# Substitutions in an antibody Fv against an Enterococcus KTSC domain

The target was a KTSC domain-containing protein from Enterococcus: MDMIPVSSSNMVAAGYDSSSQELTVQFQNGAYTHLGVPQYVYDGLMSSPSKGSYYHQNIKRYPYRHGY

The starting Fv, its heavy (H:) and light (L:) chains each numbered sequentially, was: VH: QVQLQQSGPRLVRPSQTLSLTCAISGDSVTTSFVAWSWIRQSPSRGLEWLGRTGYLNRWDNDYAVSVKSRITVNPDTSRNQFTLQLNSVTPEDTALYYCARSIWLSNTVFLDYWGQGTLVTVSS VL: QSALTQPASVSGSPGQSITISCTGTSSDIGDFNDVTWYQQHPDKAPKVLLYYVNKRASGVSSRFSGSKSGNTASLTISGLQAEDQADYHCSSDTLRRAYVFGGGTKLTVL

Predicted structure:
Amino acid sequence: MDMIPVSSSNMVAAGYDSSSQELTVQFQNGAYTHLGVPQYVYDGLMSSPSKGSYYHQNIKRYPYRHGY
Amino acid sequence: QVQLQQSGPRLVRPSQTLSLTCAISGDSVTTSFVAWSWIRQSPSRGLEWLGRTGYLNRWDNDYAVSVKSRITVNPDTSRNQFTLQLNSVTPEDTALYYCARSIWLSNTVFLDYWGQGTLVTVSS
Amino acid sequence: QSALTQPASVSGSPGQSITISCTGTSSDIGDFNDVTWYQQHPDKAPKVLLYYVNKRASGVSSRFSGSKSGNTASLTISGLQAEDQADYHCSSDTLRRAYVFGGGTKLTVL
């Protein structure tokens, strides 16, 4: 999974693996890996002007684990 | 109606493995978008989430950092249950242990069904 | 001790309103952290009251409400009743410590 740096106050980077549908979001002091995330949700995150707001509205509701 | 029934020993000696079982009725251990968690409660530490297992196309586990090196949570689909194994216990692991169902859609902050609790004492 | 700070006890009379606070660091209760509240009667397992800060779980009275401001979440119980006497726990999913609980608050209804 390639982690792409982002411009955000809290989010440092995000990465997506389309074969596993895993979306990893790295914050300053920890990461979440969200499961079963469709590609368009990742694309929406990366194109969003406010990645924190997008995360809360669209990604945070997917099942997840802590870390990678 | 979902119900969680716990079983397991109430006394464990230091250095041994604590093993508890949670039987599920009214739901399946493989239900998507839920996870199956273990939590413990003690006077000195309050409530502590320990870890969970969950199924979404495959089994995925997540464990609290404080116990990650010693814990395993395993599903058992044939018996519709899940287990806690906590290795190398010390008296600090003495607590009231609960199993619970997590709503996985709310990022594990929502434990909607709980077992009855099992008080486990770790002492020599 | 606990990652989240709650008062050890609060009290109120029947019919009054009370508020229980839950305070963490910005990484424990901030923009990315949802807060859940649980009620626990003696010798019983906790029961979820609120999730996503202010959403009531199924069957929970509208007397229970929640809010979050800065790094503090609050549970407000209006119209106190004798059966509200219980322990109340807040929880949050934190980046550093994963899922954490507050130390708990004992509510006494006088």

All structures and binding outcomes here were estimated computationally, and none was measured.

## H:R58→I

Think of H:R58→I as a predicted downgrade to binding. This CDR-H2 arginine had formed a salt bridge with target E22, despite lying near the positive target R65. Isoleucine left the complex without a reliable model, perhaps because a nonpolar side chain suited these charged surroundings poorly. The starting design remained the running best.

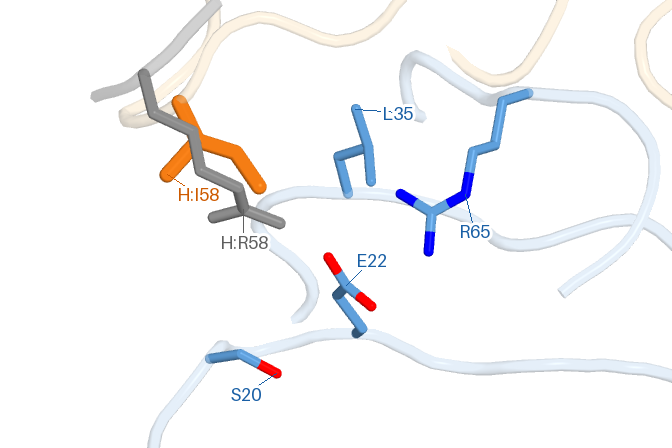
H:R58→I overlaid on the earlier pose, with the old side chain gray, the new one orange, and target S20, E22, L35 and R65 blue. Each close-up shows one of several predicted models, with close polar atoms joined by dashes; the text counts only contacts that most of the models share.

## L:T94→N

Carrying L:T94→N, the binder was predicted to bind far better, and it became the running best. In CDR-L3, threonine had only grazed target Y32 and H66, and asparagine merely brushed H66. Elsewhere, H:W104 gained packing against target Y64, and L:S27 gained a hydrogen bond to target N29. The asparagine's own contacts did not explain so large a gain, which may have been indirect.

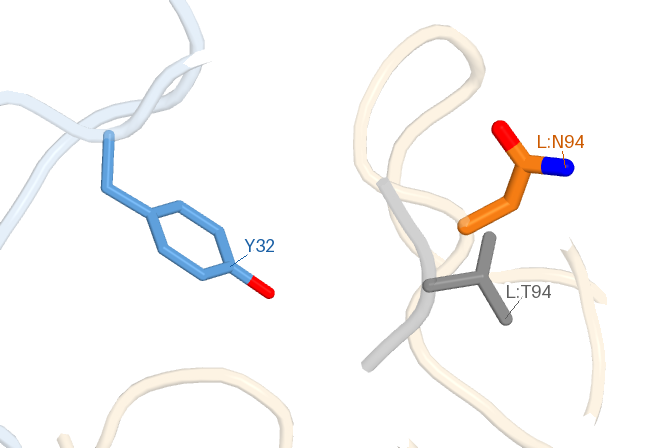
L:T94→N beside target Y32.

## L:L95→S

In simulations of the complex, the L:L95→S variant was predicted to bind far less favorably than the running best. This CDR-L3 leucine had rested against target F27, G30 and Y32, whereas the serine variant could not be placed with confidence. A small hydroxyl side chain probably could not cover that largely aromatic patch, and leucine stayed.

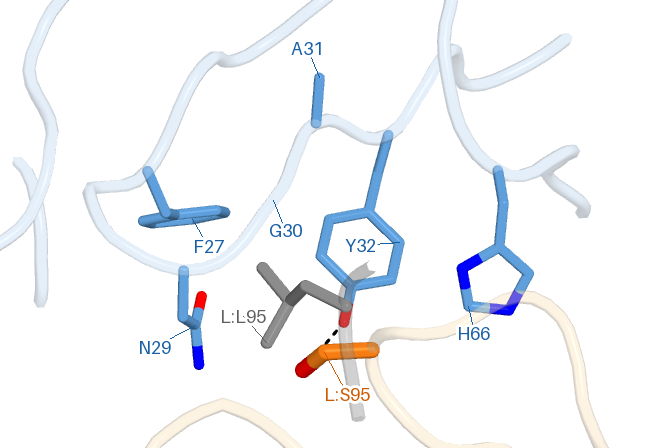
L:L95→S with target F27, N29, G30 and Y32.

## H:L56→K

H:L56→K amounted to a large downgrade in predicted binding and was dropped. The CDR-H2 leucine had lain against target L35 and P63, and no dependable pose emerged with lysine. Bringing a charge onto these nonpolar residues likely meant stripping away its water without supplying a partner.

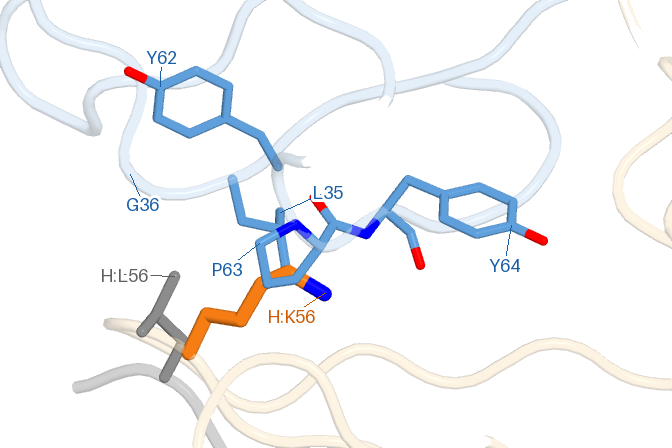
H:L56→K overlaid on the earlier pose, near target L35, G36 and P63.

## L:D93→F

With L:D93→F, the binder was expected to bind far worse than the running best. The CDR-L3 aspartate had hydrogen-bonded to target Y32, Y64 and H66, while phenylalanine only leaned against Y64. The pose shifted, adding a hydrogen bond from H:N57 to target E22 but breaking that residue's salt bridge with H:R58. Ring packing apparently could not replace the polar network, and aspartate was kept.

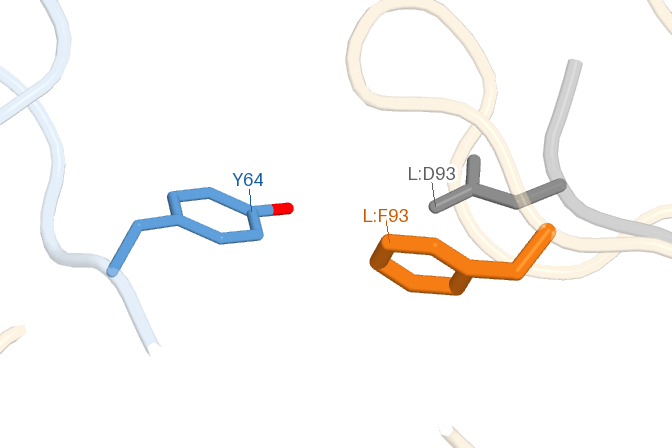
L:D93→F beside target Y64, with the old binder laid onto the new pose.

## L:D93→M

In the modelled complex, the L:D93→M variant bound far less favorably than the running best and was set aside. Where aspartate had bonded to target Y32, Y64 and H66, methionine yielded no trustworthy arrangement. Since a flexible chain fared poorly just as a rigid ring had, the likely need was for a compact hydrogen-bond acceptor.

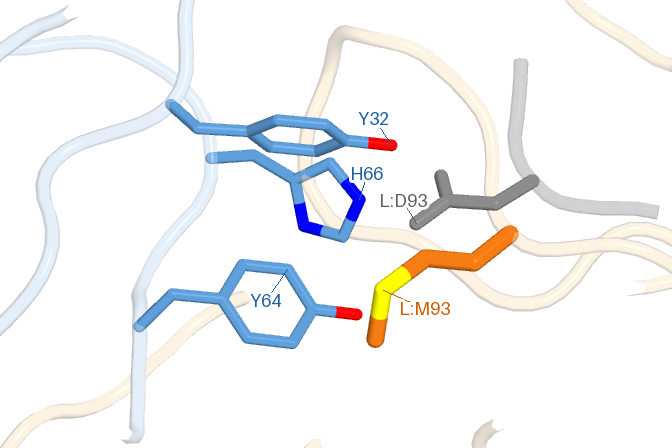
L:D93→M overlaid on the earlier pose, with target Y32, Y64 and H66.

## H:R52→Y

Think of H:R52→Y as a steep downgrade to computed binding. This CDR-H2 arginine had touched target Y64 and hydrogen-bonded to its backbone. With tyrosine, the binder's position was uncertain. A stiff ring presumably could not deliver a donor to the place that arginine's long chain had reached, and arginine stayed.

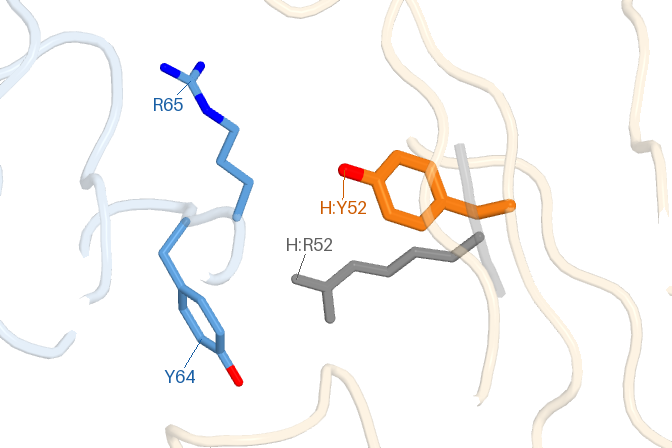
H:R52→Y with target Y64 and R65.

## H:W104→M

Carrying H:W104→M, the binder was predicted to bind worse than the running best. The CDR-H3 tryptophan had covered target L35, P63 and Y64 and hydrogen-bonded to the Y64 backbone. Methionine retained only the packing against Y64, and in the shifted pose H:R52 also lost its bond to that backbone. Tryptophan was kept, its broad ring and NH donor both plausibly contributing.

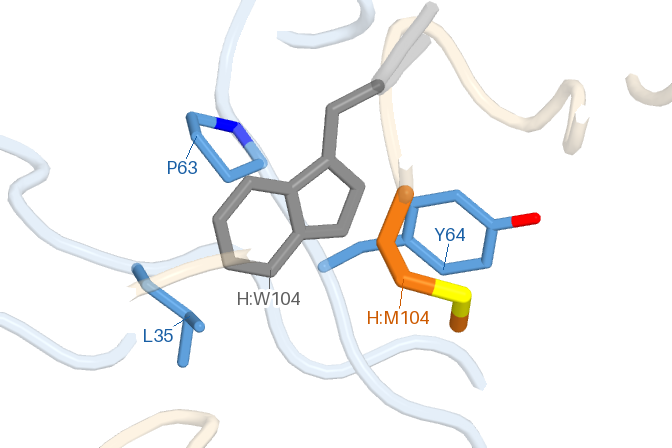
H:W104→M with target L35, P63 and Y64.

## L:F32→E

In simulations, the L:F32→E variant was computed to bind far less favorably than the running best and was discarded. The CDR-L1 phenylalanine had only skimmed target N10, too little to explain why glutamate left the pose unresolved. In the starting model, however, the ring had also met target G52, Y55 and H56, suggesting a surface better suited to an aromatic group than to an acid.

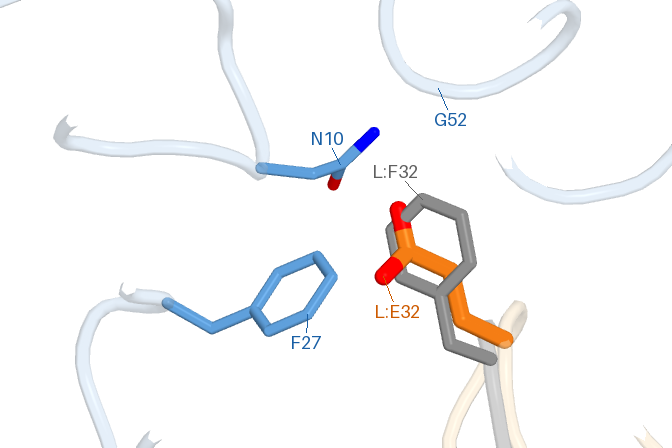
L:F32→E overlaid on the earlier pose, with target N10, F27 and G52.

## H:S106→P

H:S106→P was a large predicted downgrade. This CDR-H3 serine had nestled against target Y32 and Y64, hydrogen-bonded to Y55, and made a backbone-to-backbone hydrogen bond with K60. No convincing complex was found with proline, which lacks both a hydroxyl and a backbone NH and may also have distorted the loop. Serine stayed.

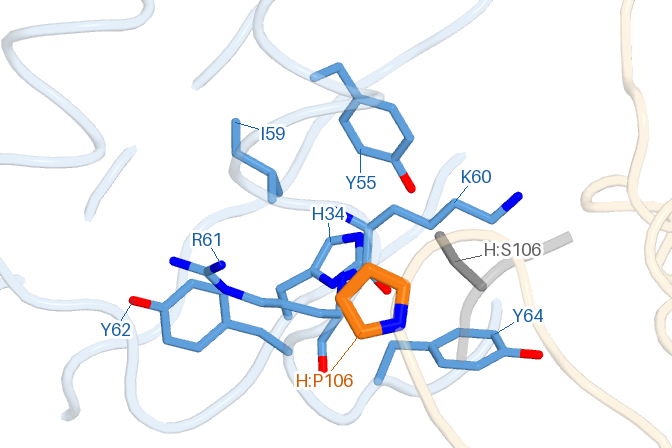
H:S106→P overlaid on the earlier pose, near target Y55, K60 and Y64.

## L:L95→N

With L:L95→N, the binder was computed to bind far worse than the running best. Leucine's fit against target F27, G30 and Y32 gave way to an uncertain pose. Asparagine is much nearer to leucine in size than serine is, so this patch seemed to need nonpolar character as well as bulk. Leucine was retained.

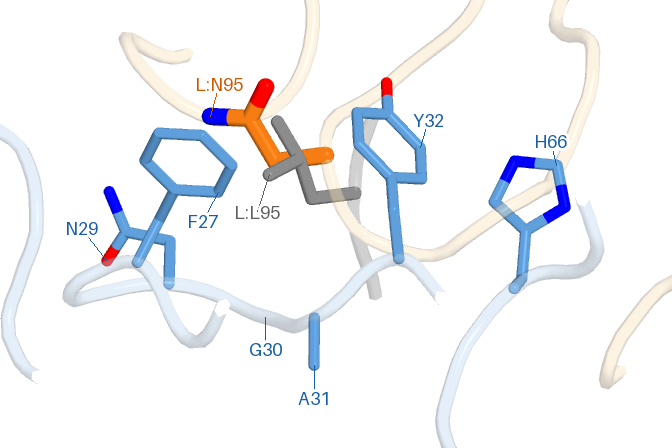
L:L95→N overlaid on the earlier pose, near target F27, G30 and Y32.

## L:A98→G

In simulations of the complex, the L:A98→G variant was predicted to bind more favorably and became the running best. The CDR-L3 alanine had pressed against target H66, which glycine hardly reached. Its neighbors, though, gained hydrogen bonds through their backbones: L:D93 to target Y32, and L:N94 to target H66. Removing the methyl group may have given the loop the room or flexibility to make them.

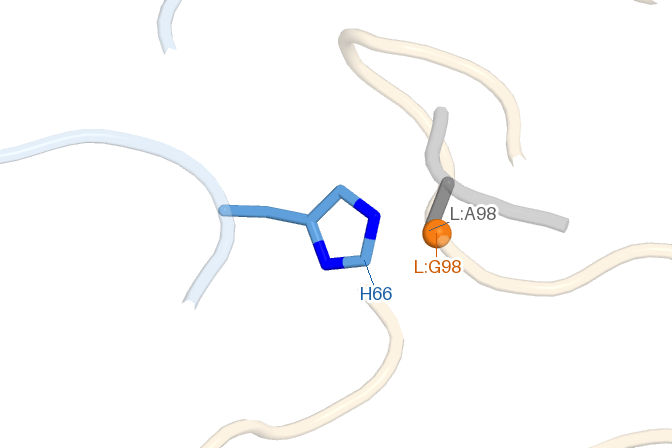
L:A98→G beside target H66.

## H:L56→M

Think of H:L56→M as a predicted upgrade, carried forward into the running best. Leucine had contacted target L35, G36 and P63. Methionine kept L35 and P63, while H:N107 lost a hydrogen bond to the backbone of target R61. These contacts did not account for the gain, although a flexible chain without lysine's charge may have fitted the nonpolar patch more comfortably.

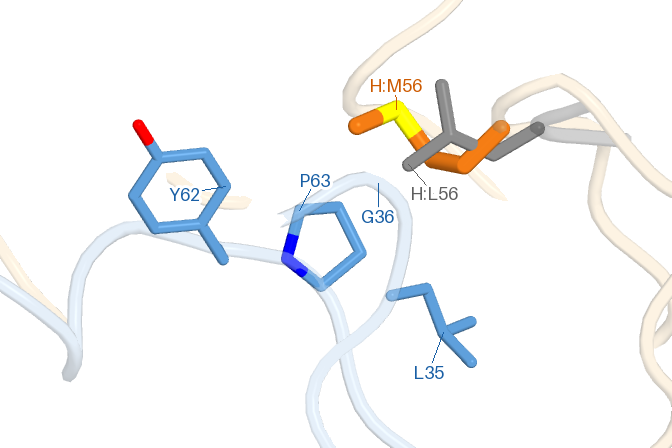
H:L56→M with target L35, G36, Y62 and P63.

## H:V109→W

Carrying H:V109→W, the binder was predicted to bind far worse than the running best. The CDR-H3 valine had scarcely met target Y64, whereas tryptophan lay against P63 and Y64 and bonded to the Y64 backbone. Elsewhere, hydrogen bonds disappeared between H:N107 and the target H56 backbone and between L:D93 and target Y32. The bulky ring may have won its contacts by disturbing better ones, and valine stayed.

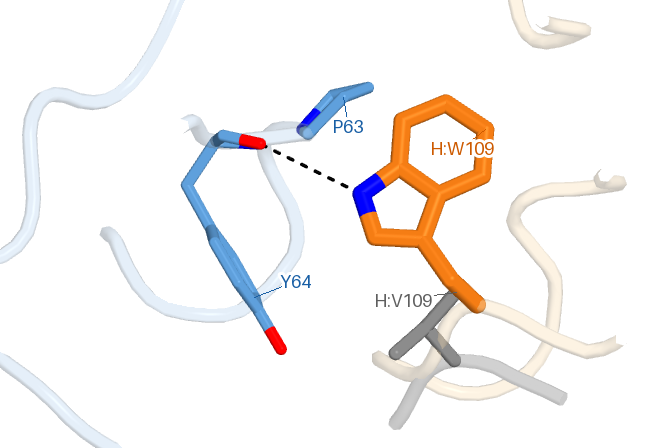
H:V109→W with target P63 and Y64.

## H:N61→S

In the modelled complex, the H:N61→S variant bound about as favorably as the running best and was not adopted. Both side chains made only glancing contact with target R65. Exchanging small polar residues at this edge of CDR-H2 apparently changed little.

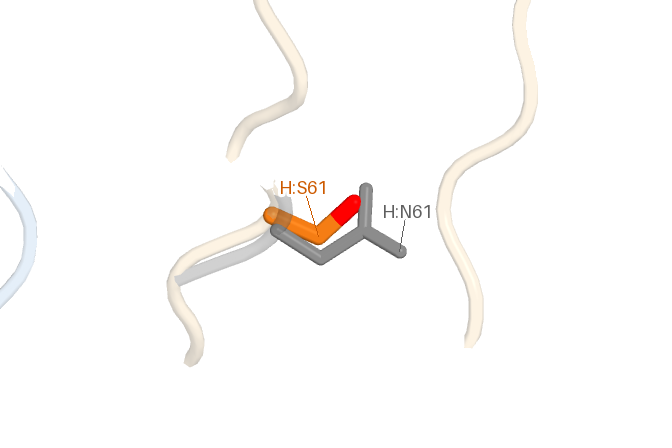
H:N61→S, with no target residue close enough to be drawn.

## L:D34→Y

L:D34→Y came out as a large downgrade to predicted binding. The CDR-L1 aspartate had formed a salt bridge with target K60, and the tyrosine variant had no well-defined placement. Losing the charge pair, adding a bulky ring, or both could have been responsible. Aspartate was kept.

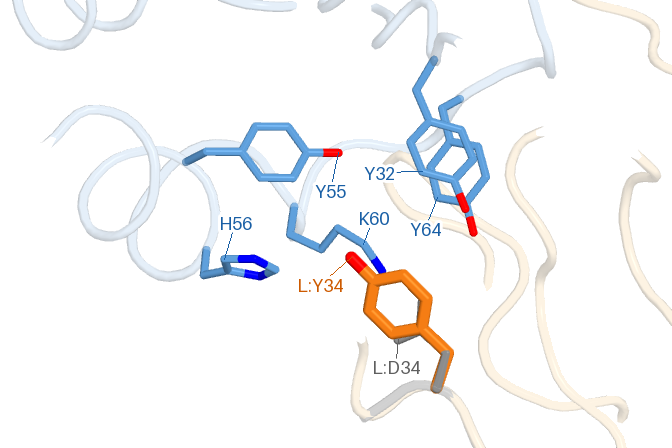
L:D34→Y overlaid on the earlier pose, near target Y55, H56 and K60.

## H:N57→H

With H:N57→H, the binder was expected to bind much like the running best, which stayed unchanged. The CDR-H2 asparagine had hydrogen-bonded to target Q21. Histidine preserved that bond and added packing against target S20 and Q21, but the extra contact with these polar residues seemed to be worth little.

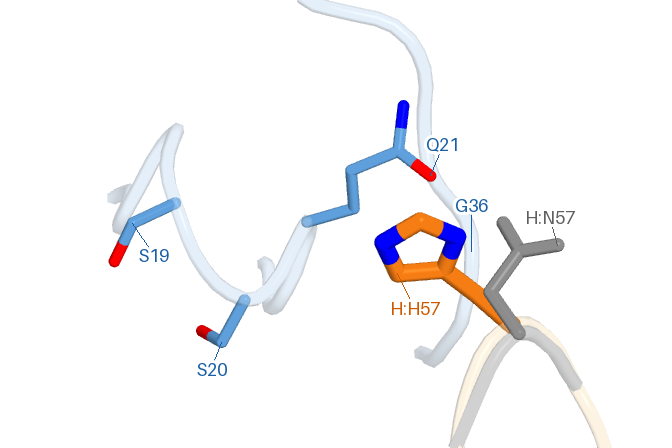
H:N57→H with target S19, S20, Q21 and G36.

## H:R58→H

In simulations, the H:R58→H variant was predicted to bind about as favorably as the running best and was not carried forward. By this stage, arginine rested against target S20 without its earlier salt bridge. Histidine touched target S20 and E22 and hydrogen-bonded to E22. Together with the isoleucine result, obtained in a different background, this suggested that polarity mattered more here than a full positive charge.

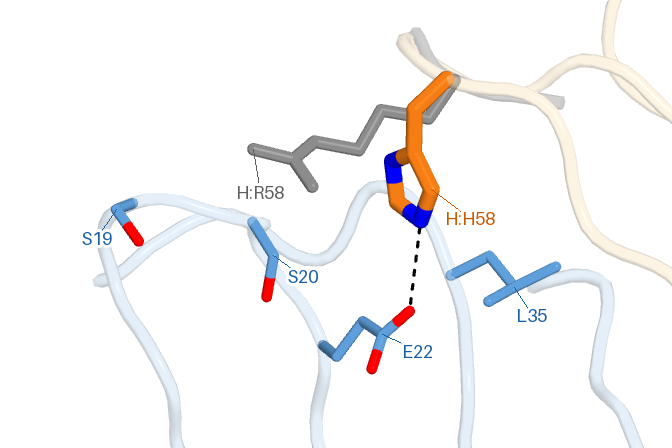
H:R58→H with target S19, S20, E22 and L35.

## The design with L:T94→N, L:A98→G and H:L56→M

The best design overall combined these substitutions and was predicted to bind far better than the start, with a confidently modelled interface.

Its sequence was: VH: QVQLQQSGPRLVRPSQTLSLTCAISGDSVTTSFVAWSWIRQSPSRGLEWLGRTGYMNRWDNDYAVSVKSRITVNPDTSRNQFTLQLNSVTPEDTALYYCARSIWLSNTVFLDYWGQGTLVTVSS VL: QSALTQPASVSGSPGQSITISCTGTSSDIGDFNDVTWYQQHPDKAPKVLLYYVNKRASGVSSRFSGSKSGNTASLTISGLQAEDQADYHCSSDNLRRGYVFGGGTKLTVL

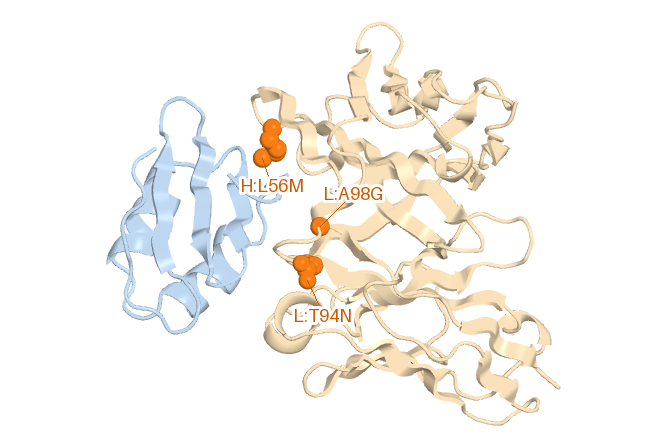
The whole final complex, with the target pale blue, the binder pale orange, and the side chains that differ from the start as orange spheres.

## What this target wants from a binder

The predictions favored nonpolar cover for the target's hydrophobic patches. Target F27 and Y32 suited the leucine L:L95, while the surface formed by target L35, P63 and Y64 suited the flexible H:M56 and the broad ring of H:W104. The aromatic L:F32, which ended up against target H56 and K60, was preferred to an acid.

Around that packing, the models favored well-matched polar partners: L:D93 for target Y32, Y64 and H66, L:D34 for target K60, H:R52 for the target Y64 backbone, and the small H:S106 in CDR-H3. H:D60 paired with target R65 and H:D62 with target H66 in both the starting and final models, though neither was varied. CDR-L3 did better with L:N94 and L:G98, probably through effects on other residues, while H:N57, H:R58 and H:N61 tolerated the polar replacements tried.

The predictions argued against putting polar or charged groups on the hydrophobic patches, trading charged partners for nonpolar or aromatic side chains, and introducing proline at H:S106 or a bulky ring at H:V109.